This site asks a binder to do two different jobs at once. One part is the exposed edge of a β-strand, whose backbone can pair with a strand from a partner. Beside it lies a helical face where small, greasy side chains sit among charged residues of both signs. A binder has to match the strand's backbone, fill the shallow greasy patches and avoid leaving any charge badly matched.

The target is a bacterial ribosomal protein S18 acetylase RimI-like enzyme, and the binder is a nanobody. Every structure and every change in binding described here is computed; nothing has been measured in a lab. Each step mutates the incumbent, meaning the best design so far, which at first is the starting design. Binder residues are numbered straight along the chain, not by an antibody scheme.

Target sequence: MTTLHLLTPADLPTMRAMMALFGRVFDEPETFGAAPPSDAWLAQLLARDTFVALAAVRDGAVVGGLAGYILPKYEQARSEGYIYDLAVDAEHRRQGIATSLIAAMTREARARGAWVVFVQADHGDDPAIALYTGLGTREDVLHFDIPVG

Starting nanobody: QVQLVESGGGLVQAGGSLRLSCAASERSSSIIMMGWFRQAPGKEREFVAAIMLFGDGTDYADSVKGRFTISRDNNKNTISLQMNSLKPEDTAVYYCAALELPPNGNTYTITYHWGQGTQVTVSS

The two are predicted to dock like this:
């Protein structure tokens, strides 16, 4: 049986297990392992109404995760949800876990005042593009990193 | 408890079409998605198609994309799967599924409600 957990500051071990999963699935060991944040940093992040962490757990192990944000908007009194990271362990795909994580995120975002949830995918990530194309409306944009010093 | 009843399975020649239907016995506000899974002999049950009950978004397995279409009727208690250009590899028991995500504190239980399944056999 698989459960989804909306992580709180009491769930730091689960949060760190989800971060390790992201590092493995994305093949980004430096990003997720070289300078891990403190318990205090993660607890403060998990306490914010603008951060959503959802972990999929099966047999005591994190097999999927979603980290996202709730962005209050200025043009109307509403928010948008932003799925920042979404991963499912390779051995647990084809079970609807990614779609369940997205569905839980959309429910959480709506409860927190969001009218839409958006997500990005890299060019060439055909499985993610296909998933998102079926769930929403595609828009093509350019991403730029501007150094801040 | 939600009960799901499938219909429309059968034997069809390759290249043919079938339409599966699934009726739910009741609605639940915690049901977020309905869809279809299938299981061929000796294989694990695999995802085929889903439709979100909020916003009507759909998702398909790569193996059926472009050939299968999931739809929902206006009262939202029935979904259908139109299966075109059927191949012998589509032979399986097809299960209707409803995904319920009831909250309990900070946890959601992923609860699948399953139908009894309907056999689809595609002969060459």
């Amino acid at each position: 049986m698989t459960t989804l957990h909306l992580l709180t500051p009491a769930d730091l071990p689960t949060m760190r297990a989800m971060m390790a999963l992201f590092g493995r699935v994305f093949d980004e060991p430096e990003t997720f392992g070289a300078a891990p944040p403190s318990d205090a940093w993660l607890a403060q992040l998990l306490a914010r109404d603008t951060f959503v962490a959802l972990a999929a757990v099966r047999d005591g192990a994190v097999v999927g995760g979603l980290a996202g944000y709730i962005l209050p908007k200025y043009e109307q009194a509403r928010s948008e949800g932003y799925i920042y990271d979404l991963a499912v362990d390779a051995e647990h795909r084809r079970q609807g876990i990614a779609t369940s994580l997205i569905a839980a995120m959309t429910r959480e975002a709506r409860a927190r005042g969001a009218w839409v949830v958006f997500v990005q995918a890299d060019h060439g990530d055909d499985p993610a593009i296909a998933l998102y194309t079926g769930l929403g409306t595609r828009e093509d944009v350019l991403h730029f990193d501007i150094p801040v010093g | 408890q939600v009960q799901l009843v499938e219909s429309g399975g059968g034997l069809v020649q390759a290249g043919g079409s079938l339409r599966l239907s699934c009726a739910a016995s009741e609605r639940s506000s915690s049901i977020i998605m309905m869809g279809w899974f299938r299981q061929a002999p000796g294989k694990e049950r695999e995802f085929v198609a889903a439709i979100m009950l909020f916003g009507d978004g759909t998702d398909y397995a790569d193996s059926v994309k472009g050939r299968f279409t999931i739809s929902r009727d206006n009262n939202k208690n029935t979904i259908s799967l139109q299966m075109n250009s059927l191949k012998p590899e589509d032979t399986a028991v097809y299960y209707c599924a409803a995904l319920e995500l009831p909250p309990n504190g900070n946890t959601y239980t992923i609860t699948y409600h399953w139908g009894q399944g309907t056999q689809v056999t595609v002969s060459s």

Step 1: L99H + I110T

Problem: Two greasy residues in the binder's CDR3 loop become more polar. L99 rests against target S100. I110 lies along the target's edge strand, pairing backbone to backbone with T2 and covering T2 and L4. Does this edge need grease?

Solution: The pair ranks about level with the incumbent, which stays. H99 only grazes S100, and T110 keeps just a light touch on T2. Both new side chains reach less of the target, yet the predicted ranking hardly moves, and the contacts don't explain why.

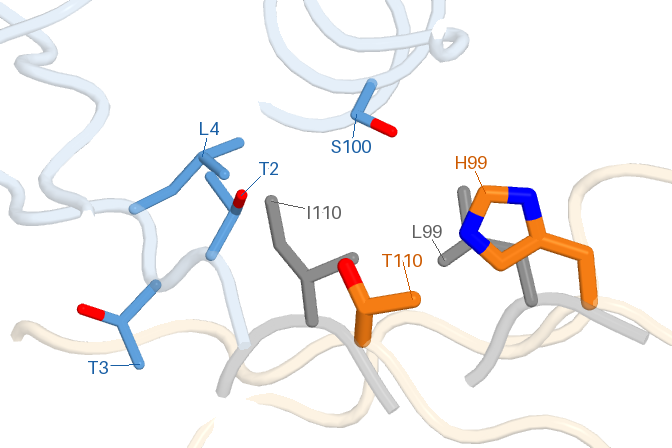
L99H and I110T, with the old side chains in gray, the new ones in orange and target residues T2, T3, L4 and S100 in blue. The close-ups each come from a single predicted structure, whose polar contacts are dashed; only those that persist from model to model count as bonds in the text.

Step 2: L99F + Y112R

Problem: L99 is tried again, now as a larger aromatic. Further along CDR3, the side chain of Y112 hydrogen-bonds to the backbone of target Q95, and it becomes a positively charged arginine. Can a ring and a charge find better partners here?

Solution: No predicted gain or loss worth the name, so the incumbent stays. Neither F99 nor R112 settles against the target, and the whole binder shifts. I32 now meets S100, and F54 reaches A103 and L135, but M33 leaves T99, D59 leaves L131 and T58 loses its backbone pairing with G134. The gains and losses may roughly cancel.

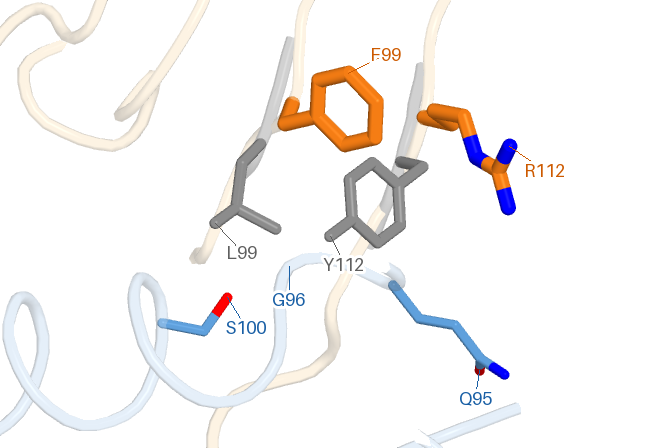
L99F and Y112R near target residues Q95, G96 and S100.

Step 3: F54D + N106F

Problem: F54, in CDR2, lies against target R110. An aspartate there would carry the charge opposite to arginine's. N106, in CDR3, pairs backbone to backbone with target L6, and it becomes a bulky phenylalanine. What do a new charge and a new ring bring?

Solution: The double mutant scores level with the incumbent, which is kept. D54 makes no lasting contact, with R110 or anything else. F106 leans on T8, but the backbone pairing with L6 is gone. A new greasy contact perhaps makes up for the lost pairing, though two mutations made together can't show this.

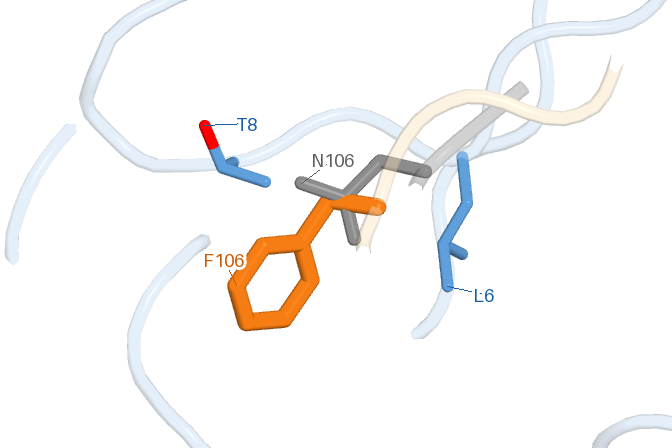
N106F beside target residues L6 and T8.

Step 4: I110E

Problem: I110 returns, alone this time. In the incumbent it pairs through its backbone with target T2 and covers T2 and L4. What happens when this greasy side chain becomes a negatively charged one?

Solution: I110E ranks better and becomes the new incumbent. E110 now lies against M1, while nearby residues gain contacts: I32 with A104, L99 with L4, and the T111 side chain through a hydrogen bond to the backbone of T2. The new charge finds no charged partner here, so the predicted gain may owe more to the neighbors' resettling than to the glutamate itself.

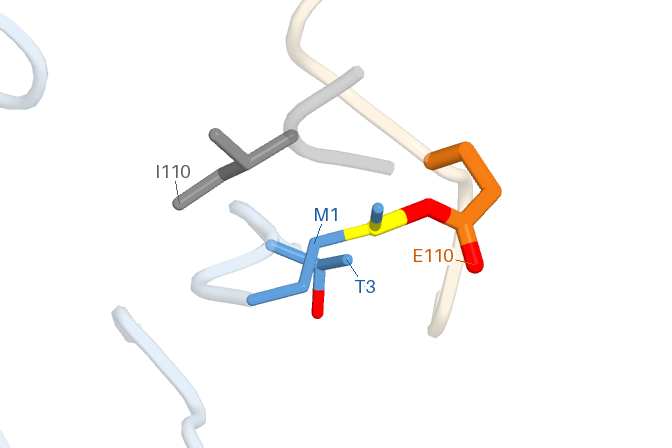
I110E near target residues M1 and T3, with the old binder laid onto the new pose.

Step 5: L101R

Problem: L101, in CDR3, covers target A104 and R107, and its backbone hydrogen-bonds to R107. Next to R107 on the helix is E108, so an arginine at 101 would meet one like charge and one opposite charge. Which matters more?

Solution: L101R scores above the incumbent and replaces it, with E110 carried along. R101 forms a salt bridge with target E108, despite sitting close to R107. Y108 now pairs through its backbone with L6 and covers L6 and T8, while E110 leaves M1 and T111 gives up its contacts with T2 and L4. The salt bridge probably outweighs the nearby like charge.

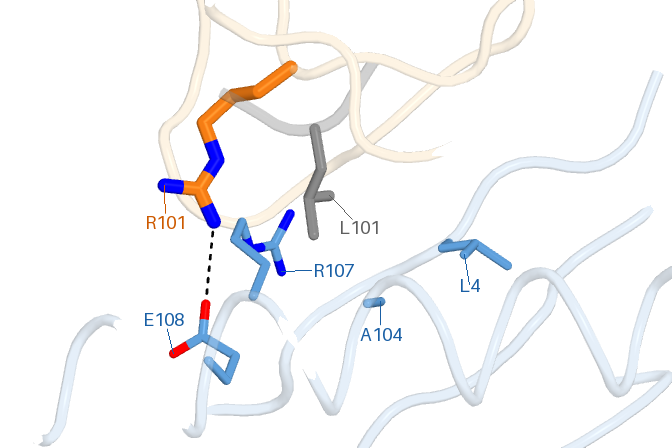
L101R among target residues L4, A104, R107 and E108.

Step 6: Y112N

Problem: In the incumbent, Y112 has only light contact with target T2, G96 and S100. Is the large aromatic ring worth keeping, or will a small polar asparagine do?

Solution: The ranking is essentially unchanged, and the incumbent keeps Y112. N112 has only a faint contact with M1. The pose slides, so that N106 takes over the backbone pairing with L6 while Y108 pairs with L4 instead. A side chain that touched so little probably had little to lose.

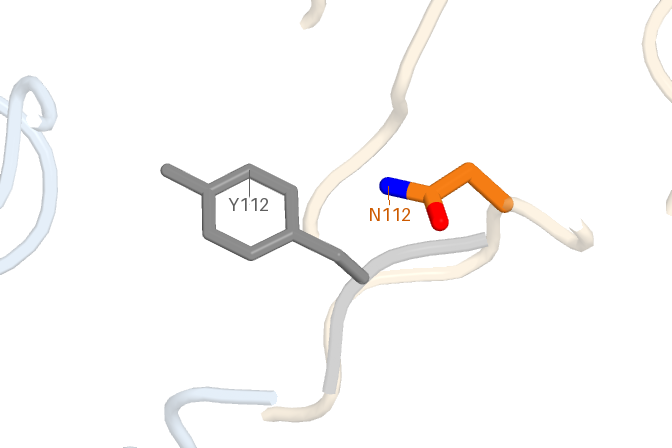
Y112N, with the old binder laid onto the new pose and no target residue close enough to be drawn.

Step 7: D59Q

Problem: D59, in CDR2, hydrogen-bonds to target T99 and lies against T99 and L131. Glutamine is also polar, but it is longer and has no charge. Is it a fair substitute?

Solution: D59Q brings a large predicted loss, and the incumbent stays. Q59 still covers T99 and L131, but the hydrogen bond to T99 is gone. Elsewhere, E110 loses a salt bridge with R107, while Y112 gains a hydrogen bond to S100. The shorter, charged aspartate probably suits this spot better than a longer, neutral side chain.

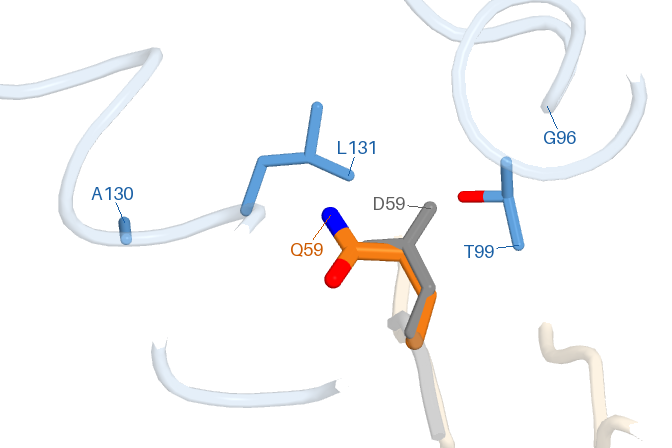
D59Q near target residues G96, T99, A130 and L131.

Step 8: E110P

Problem: In the incumbent, E110 pairs backbone to backbone with target L4, and its side chain forms a salt bridge with R107. What if it becomes proline, whose ring stiffens the chain?

Solution: E110P ranks far worse, and the incumbent stands. The prediction no longer settles on a trustworthy placement for the binder, so there are no new contacts to read. Proline's rigid ring fits poorly into strand-like pairing, which is a likely reason.

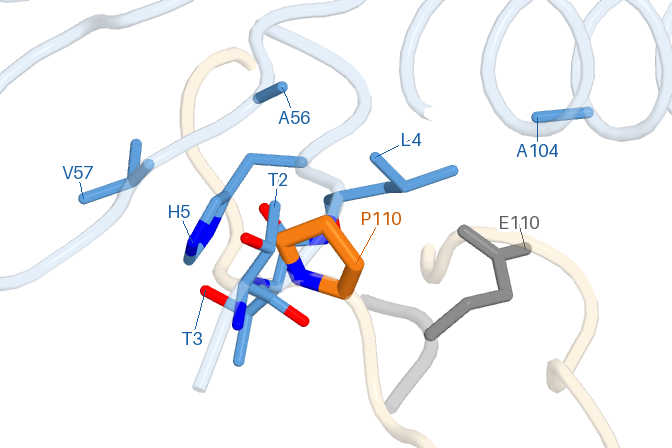
E110P laid onto the earlier design's pose, near target residues T2, T3, L4, H5, A56, V57 and A104.

Step 9: M52W + D59Q

Problem: M52, in CDR2, fills a greasy patch formed by target I102, A103 and L135. Here it becomes a much larger tryptophan, while D59, bound to T99, becomes glutamine again. Does the patch have room, and does the company change anything for glutamine?

Solution: The pair scores far below the incumbent, which is retained. Once more there is no reliable pose, and so no contacts to compare. D59Q alone already had a large predicted cost, so this result says little about tryptophan.

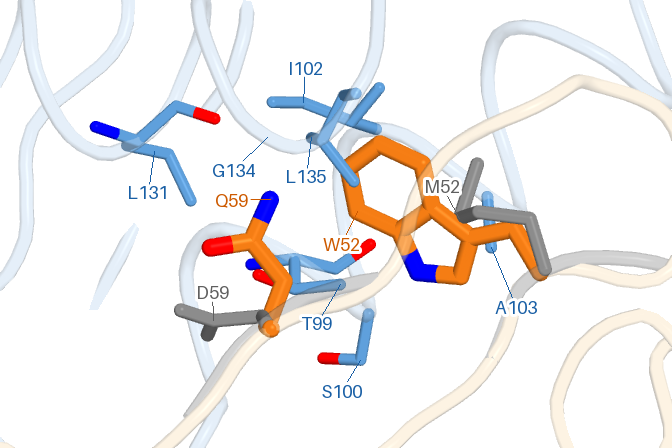
M52W and D59Q laid onto the earlier design's pose, near target residues T99, S100, I102, A103, L131, G134 and L135.

Step 10: M52I + E110M

Problem: M52 changes again, now to the more compact, branched isoleucine. E110, which pairs with target L4 and forms a salt bridge with R107, becomes methionine. Can greasy contact stand in for a salt bridge?

Solution: Together they rank better, and both go into the new incumbent. I52 keeps I102, A103 and L135 and adds T99. M110 holds the backbone pairing with L4 and now covers L4, H5 and A104. T109 gains a hydrogen bond to H5, while T111 leaves T3. Better greasy contact at both positions is a reasonable explanation, but the two mutations can't be credited separately.

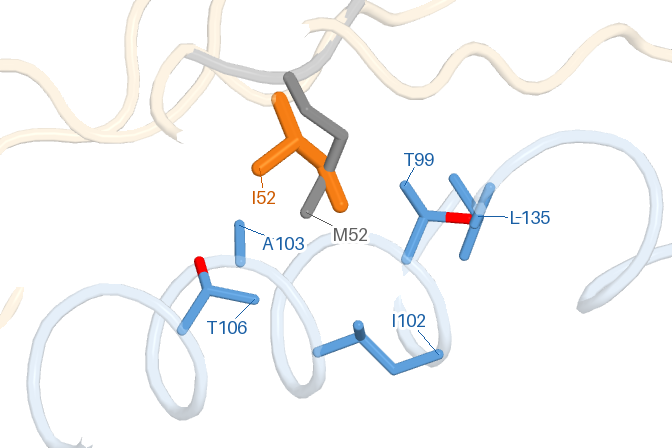
M52I against target residues T99, I102, A103, T106 and L135.

Step 11: R101I + Y108V

Problem: R101 forms the salt bridge with target E108 and lies along R107. Binder Y108 pairs through its backbone with L6 and covers L6 and T8. Both become smaller, greasy, branched residues. Would a plainer surface serve as well?

Solution: This pair ranks worse, and the incumbent stays. I101 still touches R107 but has no salt bridge with E108. V108 keeps L6, backbone pairing included, but no longer reaches T8, and I52 lets go of I102. The missing charge pair and the missing ring could each contribute.

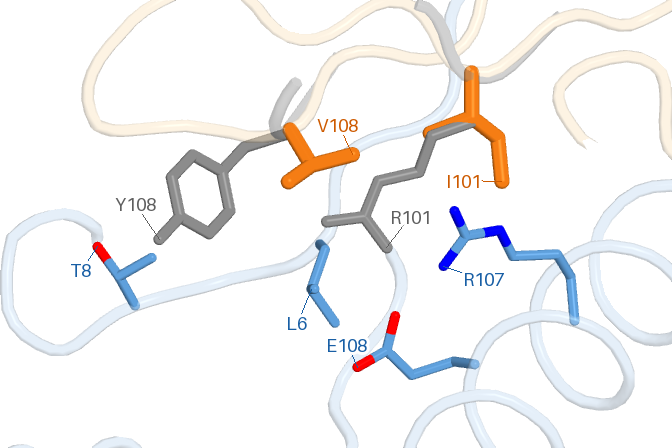
R101I and Y108V near target residues L6, T8, R107 and E108.

Step 12: T109S

Problem: T109 hydrogen-bonds to target H5 and rests against it. Serine keeps the hydroxyl group but drops a methyl. Is the hydroxyl enough?

Solution: T109S brings a predicted loss, so T109 stays in the incumbent. S109 has only slight contact with L4 and H5, and the hydrogen bond is gone. The missing methyl probably leaves the side chain too small to hold its place against H5.

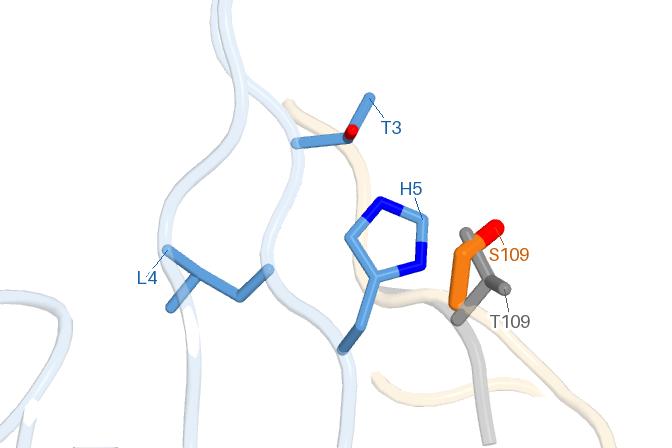
T109S near target residues T3, L4 and H5.

Step 13: R101E + Y108E

Problem: The same two CDR3 positions as in step 11 now both become glutamate. At 101 this reverses the charge facing target R107 and E108; at 108 it replaces a ring that covers L6 and T8. Is a negative charge the better match?

Solution: The double mutant scores below the incumbent, which holds. E101 does form a salt bridge with R107, and the binder's E108 keeps its backbone pairing with L6 and its contact with T8. But T109 loses H5 altogether, and M110 leaves it too. Negative charge near the target's own E108 may be unfavorable, though the two mutations can't be separated.

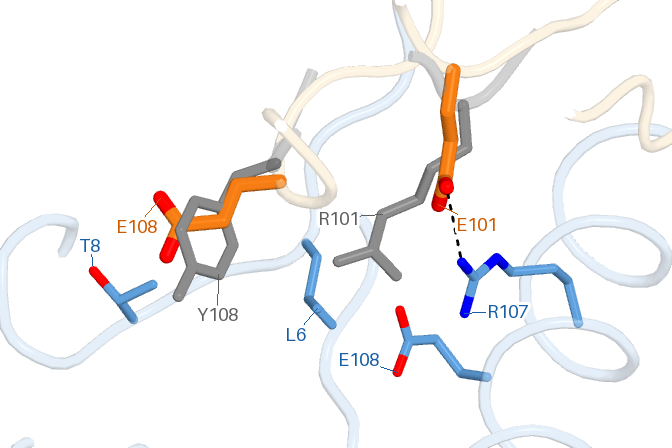
R101E and Y108E near target residues L6, T8, R107 and E108.

Step 14: A50S + F54L

Problem: A50, in CDR2, grazes target T99, and serine would add a hydroxyl. F54 lies across R107 and R110, and leucine would stay greasy but lose the ring. Does the ring matter?

Solution: The pair ranks worse, and the incumbent is unchanged. S50 grazes T99 just as before, and L54 still reaches both arginines, but R101 loses its contact with R107. A flat aromatic ring may suit the arginines better than leucine does, though A50S came along too.

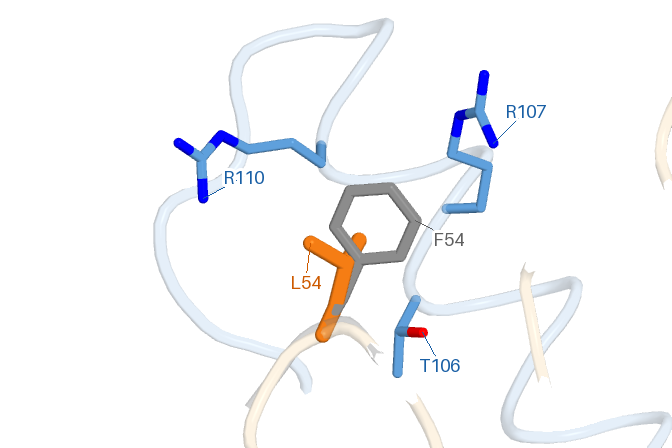
F54L near target residues T106, R107 and R110.

Step 15: T58K

Problem: T58, in CDR2, pairs backbone to backbone with target G134. Does it matter which side chain sits on that backbone, if it becomes a long, positively charged lysine?

Solution: Hardly, by this prediction: T58K ranks about the same, and the incumbent keeps T58. The pairing with G134 survives, though D59 slips off L131. Since the contact at 58 runs through the backbone, the side chain probably counts for little.

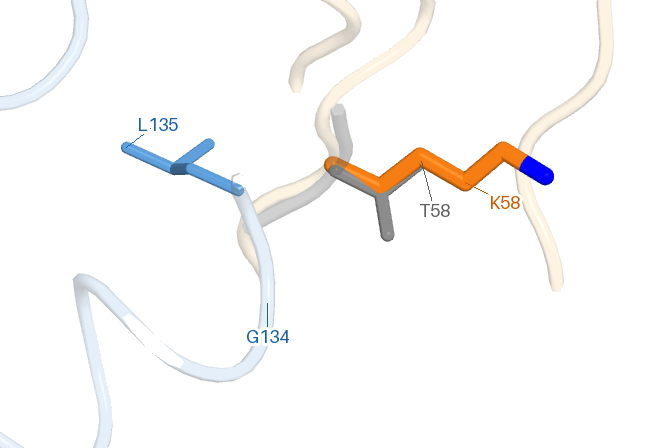
T58K near target residues G134 and L135.

The final design

The best design is the incumbent from step 10. It carries M52I, L101R and I110M, and it ranks far better than the start, with a confidently predicted interface.

Final nanobody: QVQLVESGGGLVQAGGSLRLSCAASERSSSIIMMGWFRQAPGKEREFVAAIILFGDGTDYADSVKGRFTISRDNNKNTISLQMNSLKPEDTAVYYCAALERPPNGNTYTMTYHWGQGTQVTVSS

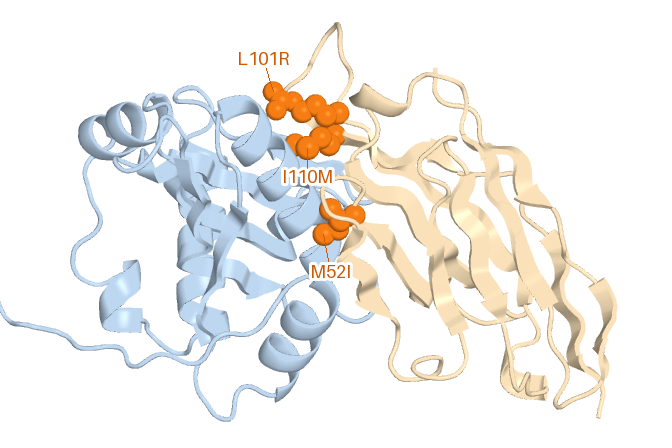
The whole final complex, with the target in pale blue, the binder in pale orange and the side chains that differ from the start as orange spheres.

What this target wants from a binder

The predictions favor a CDR3 that runs along the target's edge strand and pairs with its backbone at L4 and L6. Position 110 accepts different side chains while that pairing holds. Glutamate improves on isoleucine, and methionine does well alongside M52I, but proline is to be avoided. Position 109 favors threonine over serine, against H5.

At 101, arginine suits the helix, where it can reach target E108. Isoleucine and glutamate both fare worse there, though always with a change at 108, where tyrosine remains the safest choice.

In CDR2, position 59 wants aspartate beside T99, and glutamine is the clearest thing to avoid. Position 52 wants a greasy side chain against I102, A103 and L135. Isoleucine fits, while tryptophan remains untested on its own. An aromatic at 54 looks useful near R107 and R110, but the evidence is mixed: leucine fared worse alongside A50S, while aspartate made no difference alongside N106F in the starting design.

Positions 58, 99 and 112 look tolerant, which makes them reasonable places to change for other reasons.